Q: The target is a bacterial Pleckstrin homology domain-containing protein from Corynebacterium: MAELKITEQRVTVELDWWEKVVARRSHLTVPRRAIQAVTLVDDACTAVGEGRRVSATRVRGLTYTGTITTEDGSRSSSFVACHGRGPGIVLELKDVTLDRIVISTAAAHRYAALLNPA

The starting binder is a nanobody, numbered sequentially along its chain: QVQLQESGGGLVQPGGSLRLSCAASGFTLSTRIMGWFRQAPGKEREFVAASISALGATNYADSVKGRFTISTDNAKNTVYLQMNSLNSGDTAVYYCAAKSFGYPSSDSSEYYLYWGQGTQVTVSS

Computed backbone of the complex, before any changes:
């Protein structure tokens, strides 16, 4: 599964060896200040919603991993790494070319606490 | 009733080759992370290789990279480990294992749910 590495300045999505293949990238780094909202979800793959794959792989029931866009006339770009049925985290972004990050993780509560200190 | 059965172990000279097989039953192997581990006497079980054939992805321990190749035959529900350029450090019991897709990235054996009984590989000078 993908993991978040969180520092004071940056958040990096570290991809697993198989996620690197299907997403066609090794990692994704965004400025920490770019994160507008952090949402915990019960099912990360459901939270992805509809979109078109830019550089993503979807295998039904297994994974949806990579970059997708929505097509409502205003282009919206998401990076997703969701697997099976299980909890995850949604990061909404500003002032960068990527609008959203969605990942499956059992550590969703811990990441949310780290990203939103009281 | 998931079952994994290794075969193909044996005695081989240094520099030799050997191909291990692992027949899976009770699940379709192409949609799972399949792994090979090994354990030498007095040592902890160590990661050798993993694959998920539905995604075309493989991973190798540094000590075997370039010498060992993991592959699958989905029609036979069987995973293979081709071992080339064997040396005495490769002597171990080799285990086939399976985990669920999307488990943590750790190559730790604790994340593998199903195990075969193992096959002995001995590289003797």
């Amino acid at each position: 599964m993908a993991e978040l590495k969180i520092t004071e300045q940056r958040v990096t999505v570290e991809l697993d060896w198989w996620e690197k293949v299907v997403a066609r990238r090794s990692h994704l780094t965004v400025p920490r200040r770019a994160i507008q909202a952090v949402t915990l979800v019960d099912d990360a793959c459901t939270a992805v919603g509809e979109g078109r794959r830019v550089s993503a792989t979807r295998v039904r029931g297994l994974t949806y991993t990579g970059t997708i866009t929505t097509e409502d006339g205003s282009r919206s770009s998401s990076f997703v790494a969701c697997h099976g049925r299980g909890p995850g985290i949604v990061l909404e972004l500003k002032d960068v070319t990527l609008d959203r990050i969605v990942i499956s993780t059992a550590a969703a509560h811990r990441y949310a606490a780290l990203l939103n200190p009281a | 009733q998931v079952q994994l059965q290794e075969s193909g172990g044996g005695l081989v000279q240094p520099g030799g080759s050997l191909r291990l097989s692992c027949a899976a039953s009770g699940f379709t192997l192409s949609t799972r992370i399949m792994g090979w581990f090994r354990q030498a006497p007095g040592k902890e079980r160590e990661f050798v290789a993993a694959s998920i054939s539905a995604l075309g992805a493989t991973n190798y321990a540094d000590s075997v990279k370039g010498r060992f190749t993991i592959s699958t035959d989905n029609a036979k529900n069987t995973v293979y480990l081709q071992m080339n350029s064997l040396n005495s450090g490769d002597t171990a019991v080799y285990y086939c294992a399976a985990k669920s897709f999307g488990y943590p990235s750790s190559d730790s054996s604790e994340y593998y749910l199903y195990w075969g009984q193992g096959t002995q590989v001995t590289v003797s000078s």

A: All structures and outcomes here are computed predictions, untested by experiment.

Q: The first trial is F101V, in the binder's CDR3. True or false: it no longer binds as well as the start.

A: False; it is predicted to bind better, and becomes the template for further substitutions. F101 rests against target W18, L62, T63 and H83, while valine keeps only W18 and L62. A compact hydrophobic side chain may fit this patch more comfortably than a ring.

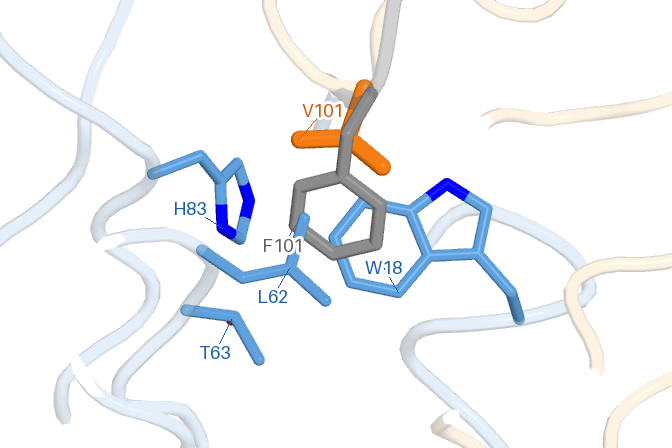
F101V beside target W18, L62, T63 and H83, with the old side chain gray, the new one orange and target residues blue. These views use one predicted model apiece and draw its polar contacts as dashes; a bond that most other predictions lack is treated as absent in the text.

Q: Do I52R in CDR2 and Y103N in CDR3 make the association less stable?

A: Yes, far less stable in the prediction, so the template stays. Binder I52 sits against target W17, W18 and L62, while Y103 grazes target M1. The variant cannot be placed reliably on the target. Putting a charge among nonpolar residues is a plausible cause, though neither substitution is isolated.

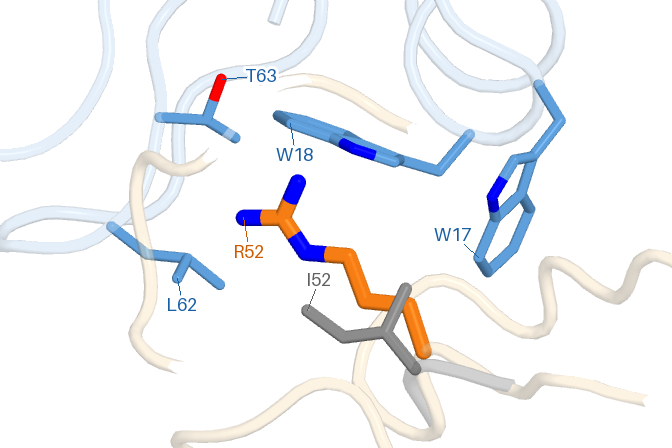
I52R, with the variant laid onto the template's pose, beside target W17, W18, L62 and T63.

Q: Following T31N in CDR1 and I52L, how does the binder compare with the template?

A: Its predicted binding is worse. T31 leans on target L62, which asparagine only brushes. Leucine at 52 keeps target W18 but loses W17 and L62. Both positions loosen their hold on L62, so either could contribute.

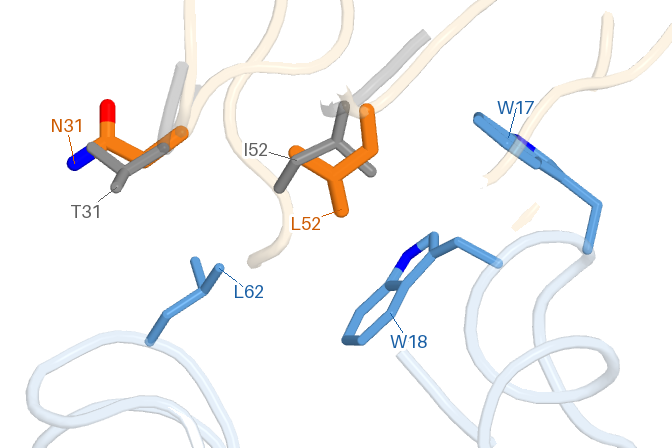
I52L and T31N with target W17, W18 and L62.

Q: Any binding penalty from A54V in CDR2 together with Y103R?

A: None is predicted, and no bonus either, so neither is kept. A54 skims target L62, and valine adds only a faint touch on V59. Arginine, like tyrosine, hardly reaches target M1. Both positions seem peripheral here, although binder I52 loses its contact with target L62.

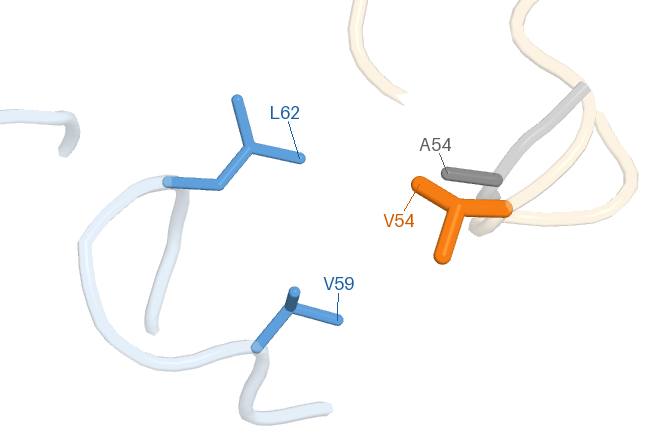
A54V with target V59 and L62.

Q: How would G102A, in CDR3, change the interaction?

A: It isn't expected to change it, and the template keeps glycine. Either residue only grazes target M1, so the added methyl group appears to be tolerated without finding anything to grip.

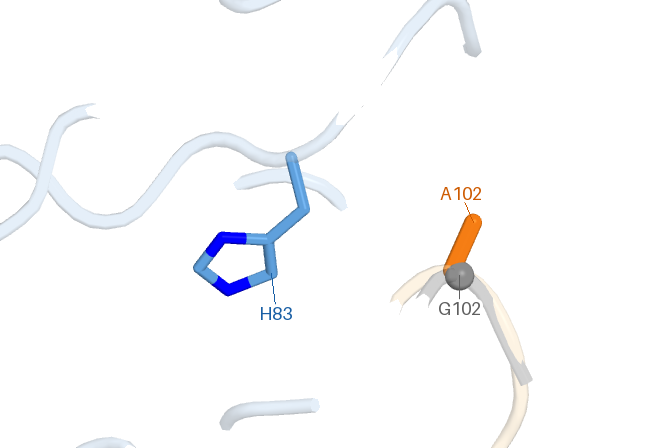
G102A with target H83.

Q: True or false: with I33F in CDR1 and L55I in CDR2, the binder falls behind the template.

A: True; predicted binding is far weaker. Phenylalanine at 33 adds target W18 to the existing W17 contact. But L55 spans target W18, V22, V59, L62 and T63, and isoleucine keeps only W18 and V22. Binder T31 also loses target L62, and binder I52 loses target W17. Both substitutions remain hydrophobic, which suggests that shape matters here.

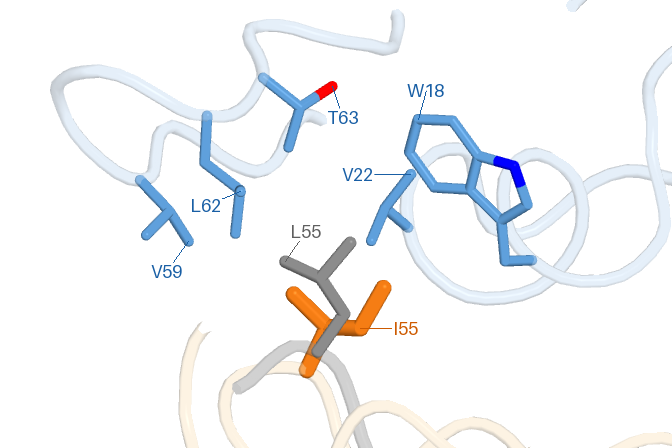
L55I with target W18, V22, V59, L62 and T63.

Q: Does P104Y, in CDR3, make the association less stable?

A: Yes, the modelled association is less stable. Proline lightly touches target M1, whereas tyrosine settles against target A106, outside the main patch, and binder I33 loses target W17. Proline's rigid ring may help shape the loop in a way the new contact cannot replace.

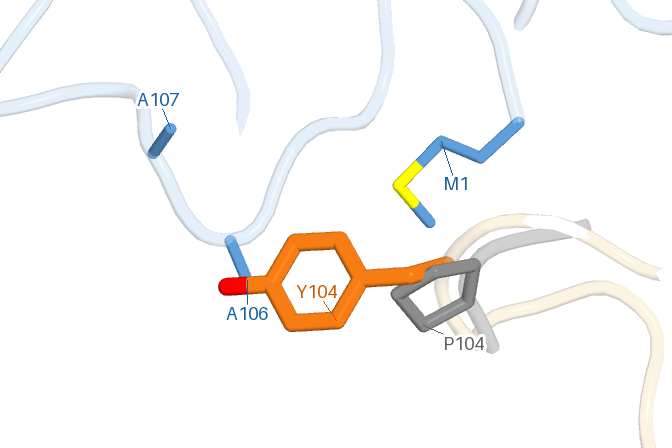
P104Y with target M1, A106 and A107.

Q: After T31G and L55F, how does binding compare with the template's?

A: It is predicted to be worse. Phenylalanine reaches the same target residues as L55. Glycine, lacking a side chain, gives up most of T31's contact with target L62, and binder I52 loses L62 too. Poorer coverage of that leucine may be the cost, but the two substitutions cannot be separated.

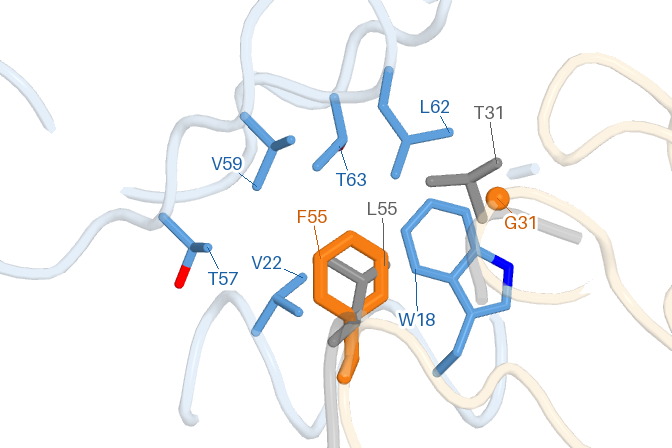
L55F and T31G with target W18, V22, T57, V59, L62 and T63.

Q: Any binding penalty from V101N with P104L?

A: Yes, a large predicted penalty. V101 lies against target W18 and L62, while asparagine finds no lasting partner. Leucine at 104 skims target M1, as proline does, and also D16. Binder D107 gains a hydrogen bond to target W17, but binder T31 loses target L62. A polar amide probably suits this oily patch poorly, and removing the proline may add to the damage.

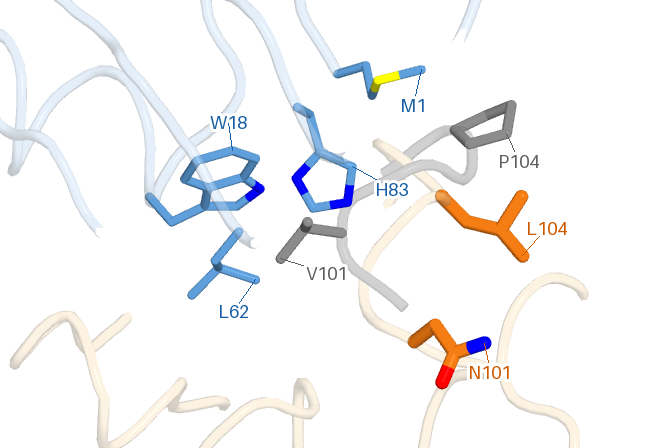
P104L and V101N with target M1, W18, L62 and H83.

Q: How would S106G, in the binder's CDR3, change the interaction?

A: By the prediction it likely wouldn't, so the template is unchanged. Serine has no consistent target contact here, and glycine only brushes target D16, leaving little to lose or gain.

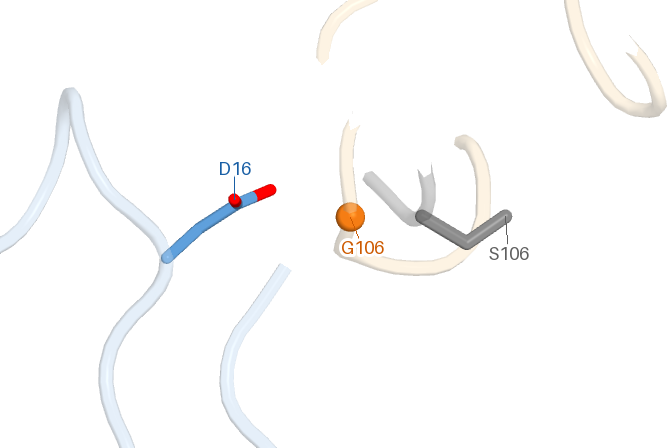
S106G with target D16.

Q: True or false: with G102A and S105K in CDR3, the binder no longer binds as well as the template.

A: False; it is predicted to bind better, and this becomes the template. Position 102 still grazes target M1, and lysine adds a light touch on target E3 to serine's on D16. Elsewhere, binder V101 gains a backbone hydrogen bond with target M1, and binder P104 closes against M1. Binder I33, I52 and A57 lose target W17, with I33 gaining W18. A positive charge near two acidic residues plausibly helps. G102A alone is neutral, which points to the lysine or the combination.

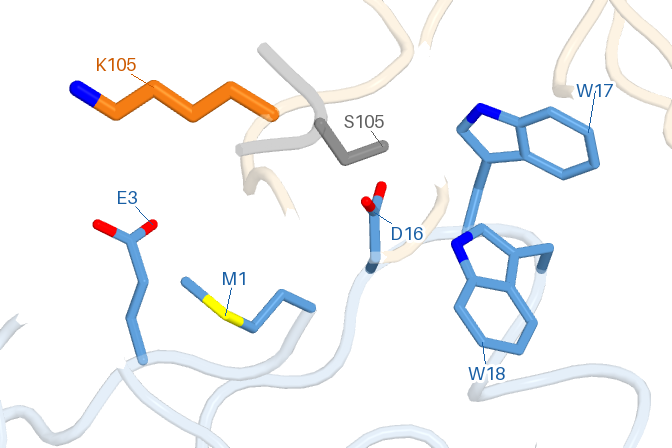
S105K with target M1, E3, D16, W17 and W18.

Q: Do I33W and the CDR3 substitution D107K make the association less stable?

A: Yes, it is predicted to be far less stable. In the template, I33 rests on target W18 and D107 just reaches target W17. No dependable bound arrangement emerges for the variant, so its contacts offer no explanation. Tryptophan may crowd the target's own tryptophans, or the charge reversal may disturb CDR3.

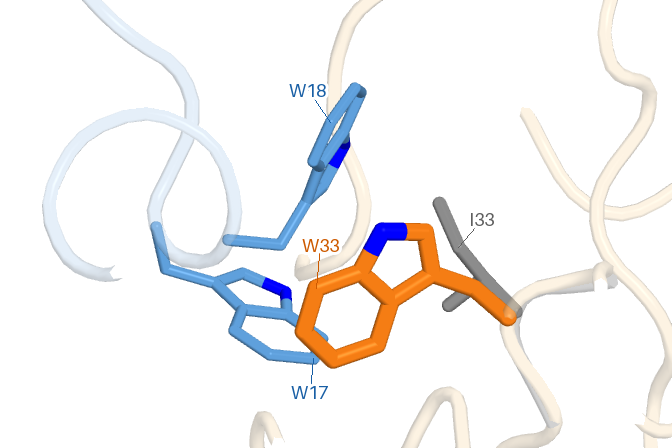
I33W, with the variant laid onto the template's pose, beside target W17 and W18.

Q: Following T58S in CDR2 and Y103F, how does the binder compare?

A: It is expected to bind comparably, and neither is carried forward. Serine, like threonine, only skims target W17. Phenylalanine trades Y103's backbone hydrogen bond with target M1 for faint contacts with M1 and D16, and binder I52 loses target W18. The contacts don't explain why these losses are tolerated.

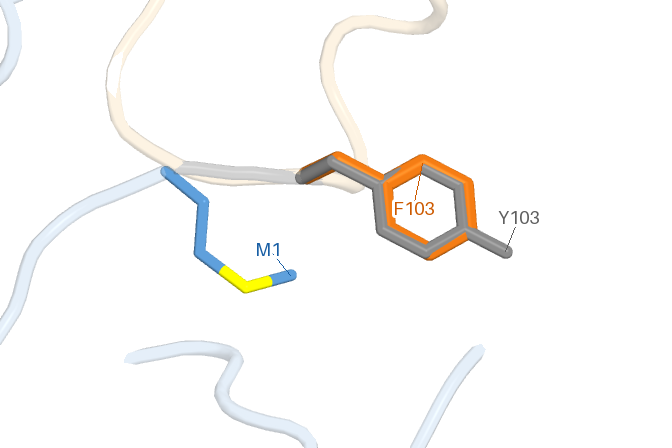
Y103F with target M1.

Q: Any binding penalty from I52L alone?

A: Yes, a predicted penalty, so isoleucine stays. I52 meets target W18 and L62, whereas leucine keeps only W18, and binder T31 also loses L62. This echoes the T31N and I52L pair. Isoleucine branches closer to the backbone, which seems to suit this spot better.

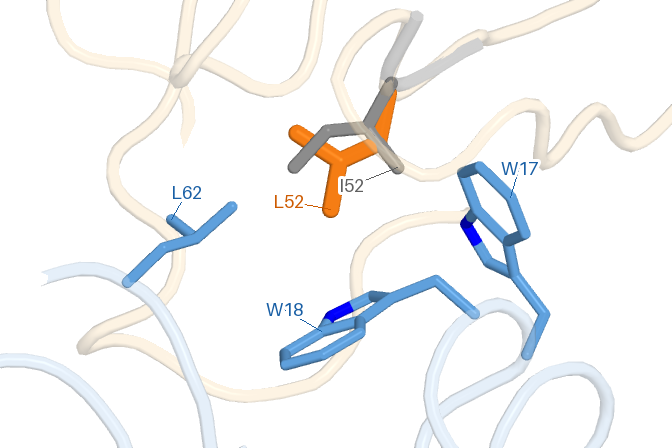
I52L with target W17, W18 and L62.

Q: How would Y103R together with S106G change the interaction?

A: They are predicted to strengthen it, and both are kept. Arginine retains tyrosine's backbone hydrogen bond with target M1. In this template, S106 hydrogen-bonds to target D16 and W17 and rests on W17, while glycine keeps just a backbone bond to D16. Binder I33, I52 and A57 regain target W17, though binder V101 loses its bond to target M1, and binder P104 comes away from target M1 and E3. Removing the serine side chain may let W17 settle against CDR1 and CDR2. Neither substitution earns sole credit, and both appear in earlier neutral trials, so context seems to matter.

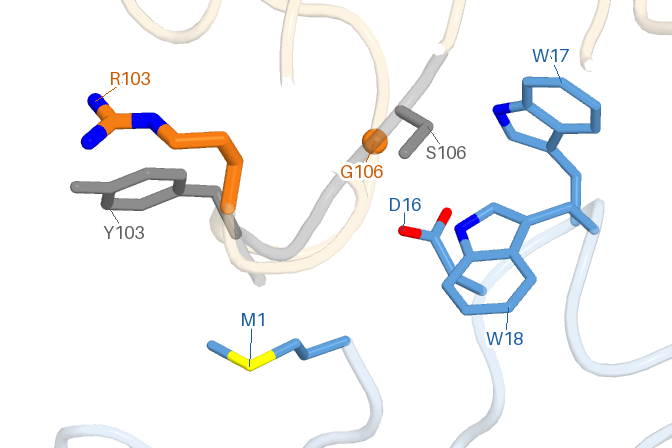
S106G and Y103R with target M1, D16, W17 and W18.

Q: Which design is best overall?

A: The one carrying F101V, G102A, Y103R, S105K and S106G, predicted to bind far better than the start: QVQLQESGGGLVQPGGSLRLSCAASGFTLSTRIMGWFRQAPGKEREFVAASISALGATNYADSVKGRFTISTDNAKNTVYLQMNSLNSGDTAVYYCAAKSVARPKGDSSEYYLYWGQGTQVTVSS

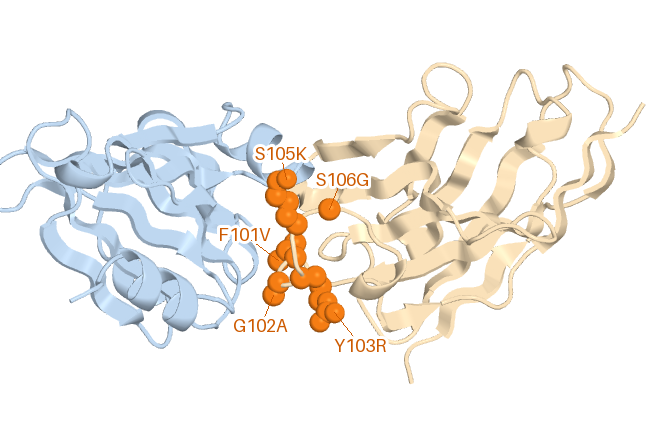
The whole final complex, with the target pale blue, the binder pale orange and side chains that differ from the start as orange spheres.

Q: What does this target want from a binder?

A: The predictions favor closely fitted hydrophobic side chains over target W17, W18 and L62. On the binder, that means isoleucines at 33 and 52, leucine at 55 and a compact valine at 101. Binder T31 helps cover L62, while binder A50, A57, N59 and D107 surround W17.

Along the polar edge, they favor binder K105 against target E3, E14, L15 and D16, with backbone hydrogen bonds from binder R103 to target M1 and from binder G106 to target D16.

They disfavor leucine at binder position 52 and tyrosine in place of P104. On the less certain evidence of paired substitutions, they also argue against aromatics at 33, a charge at 52, a polar residue at 101, a charge reversal at 107, and replacing T31 or L55.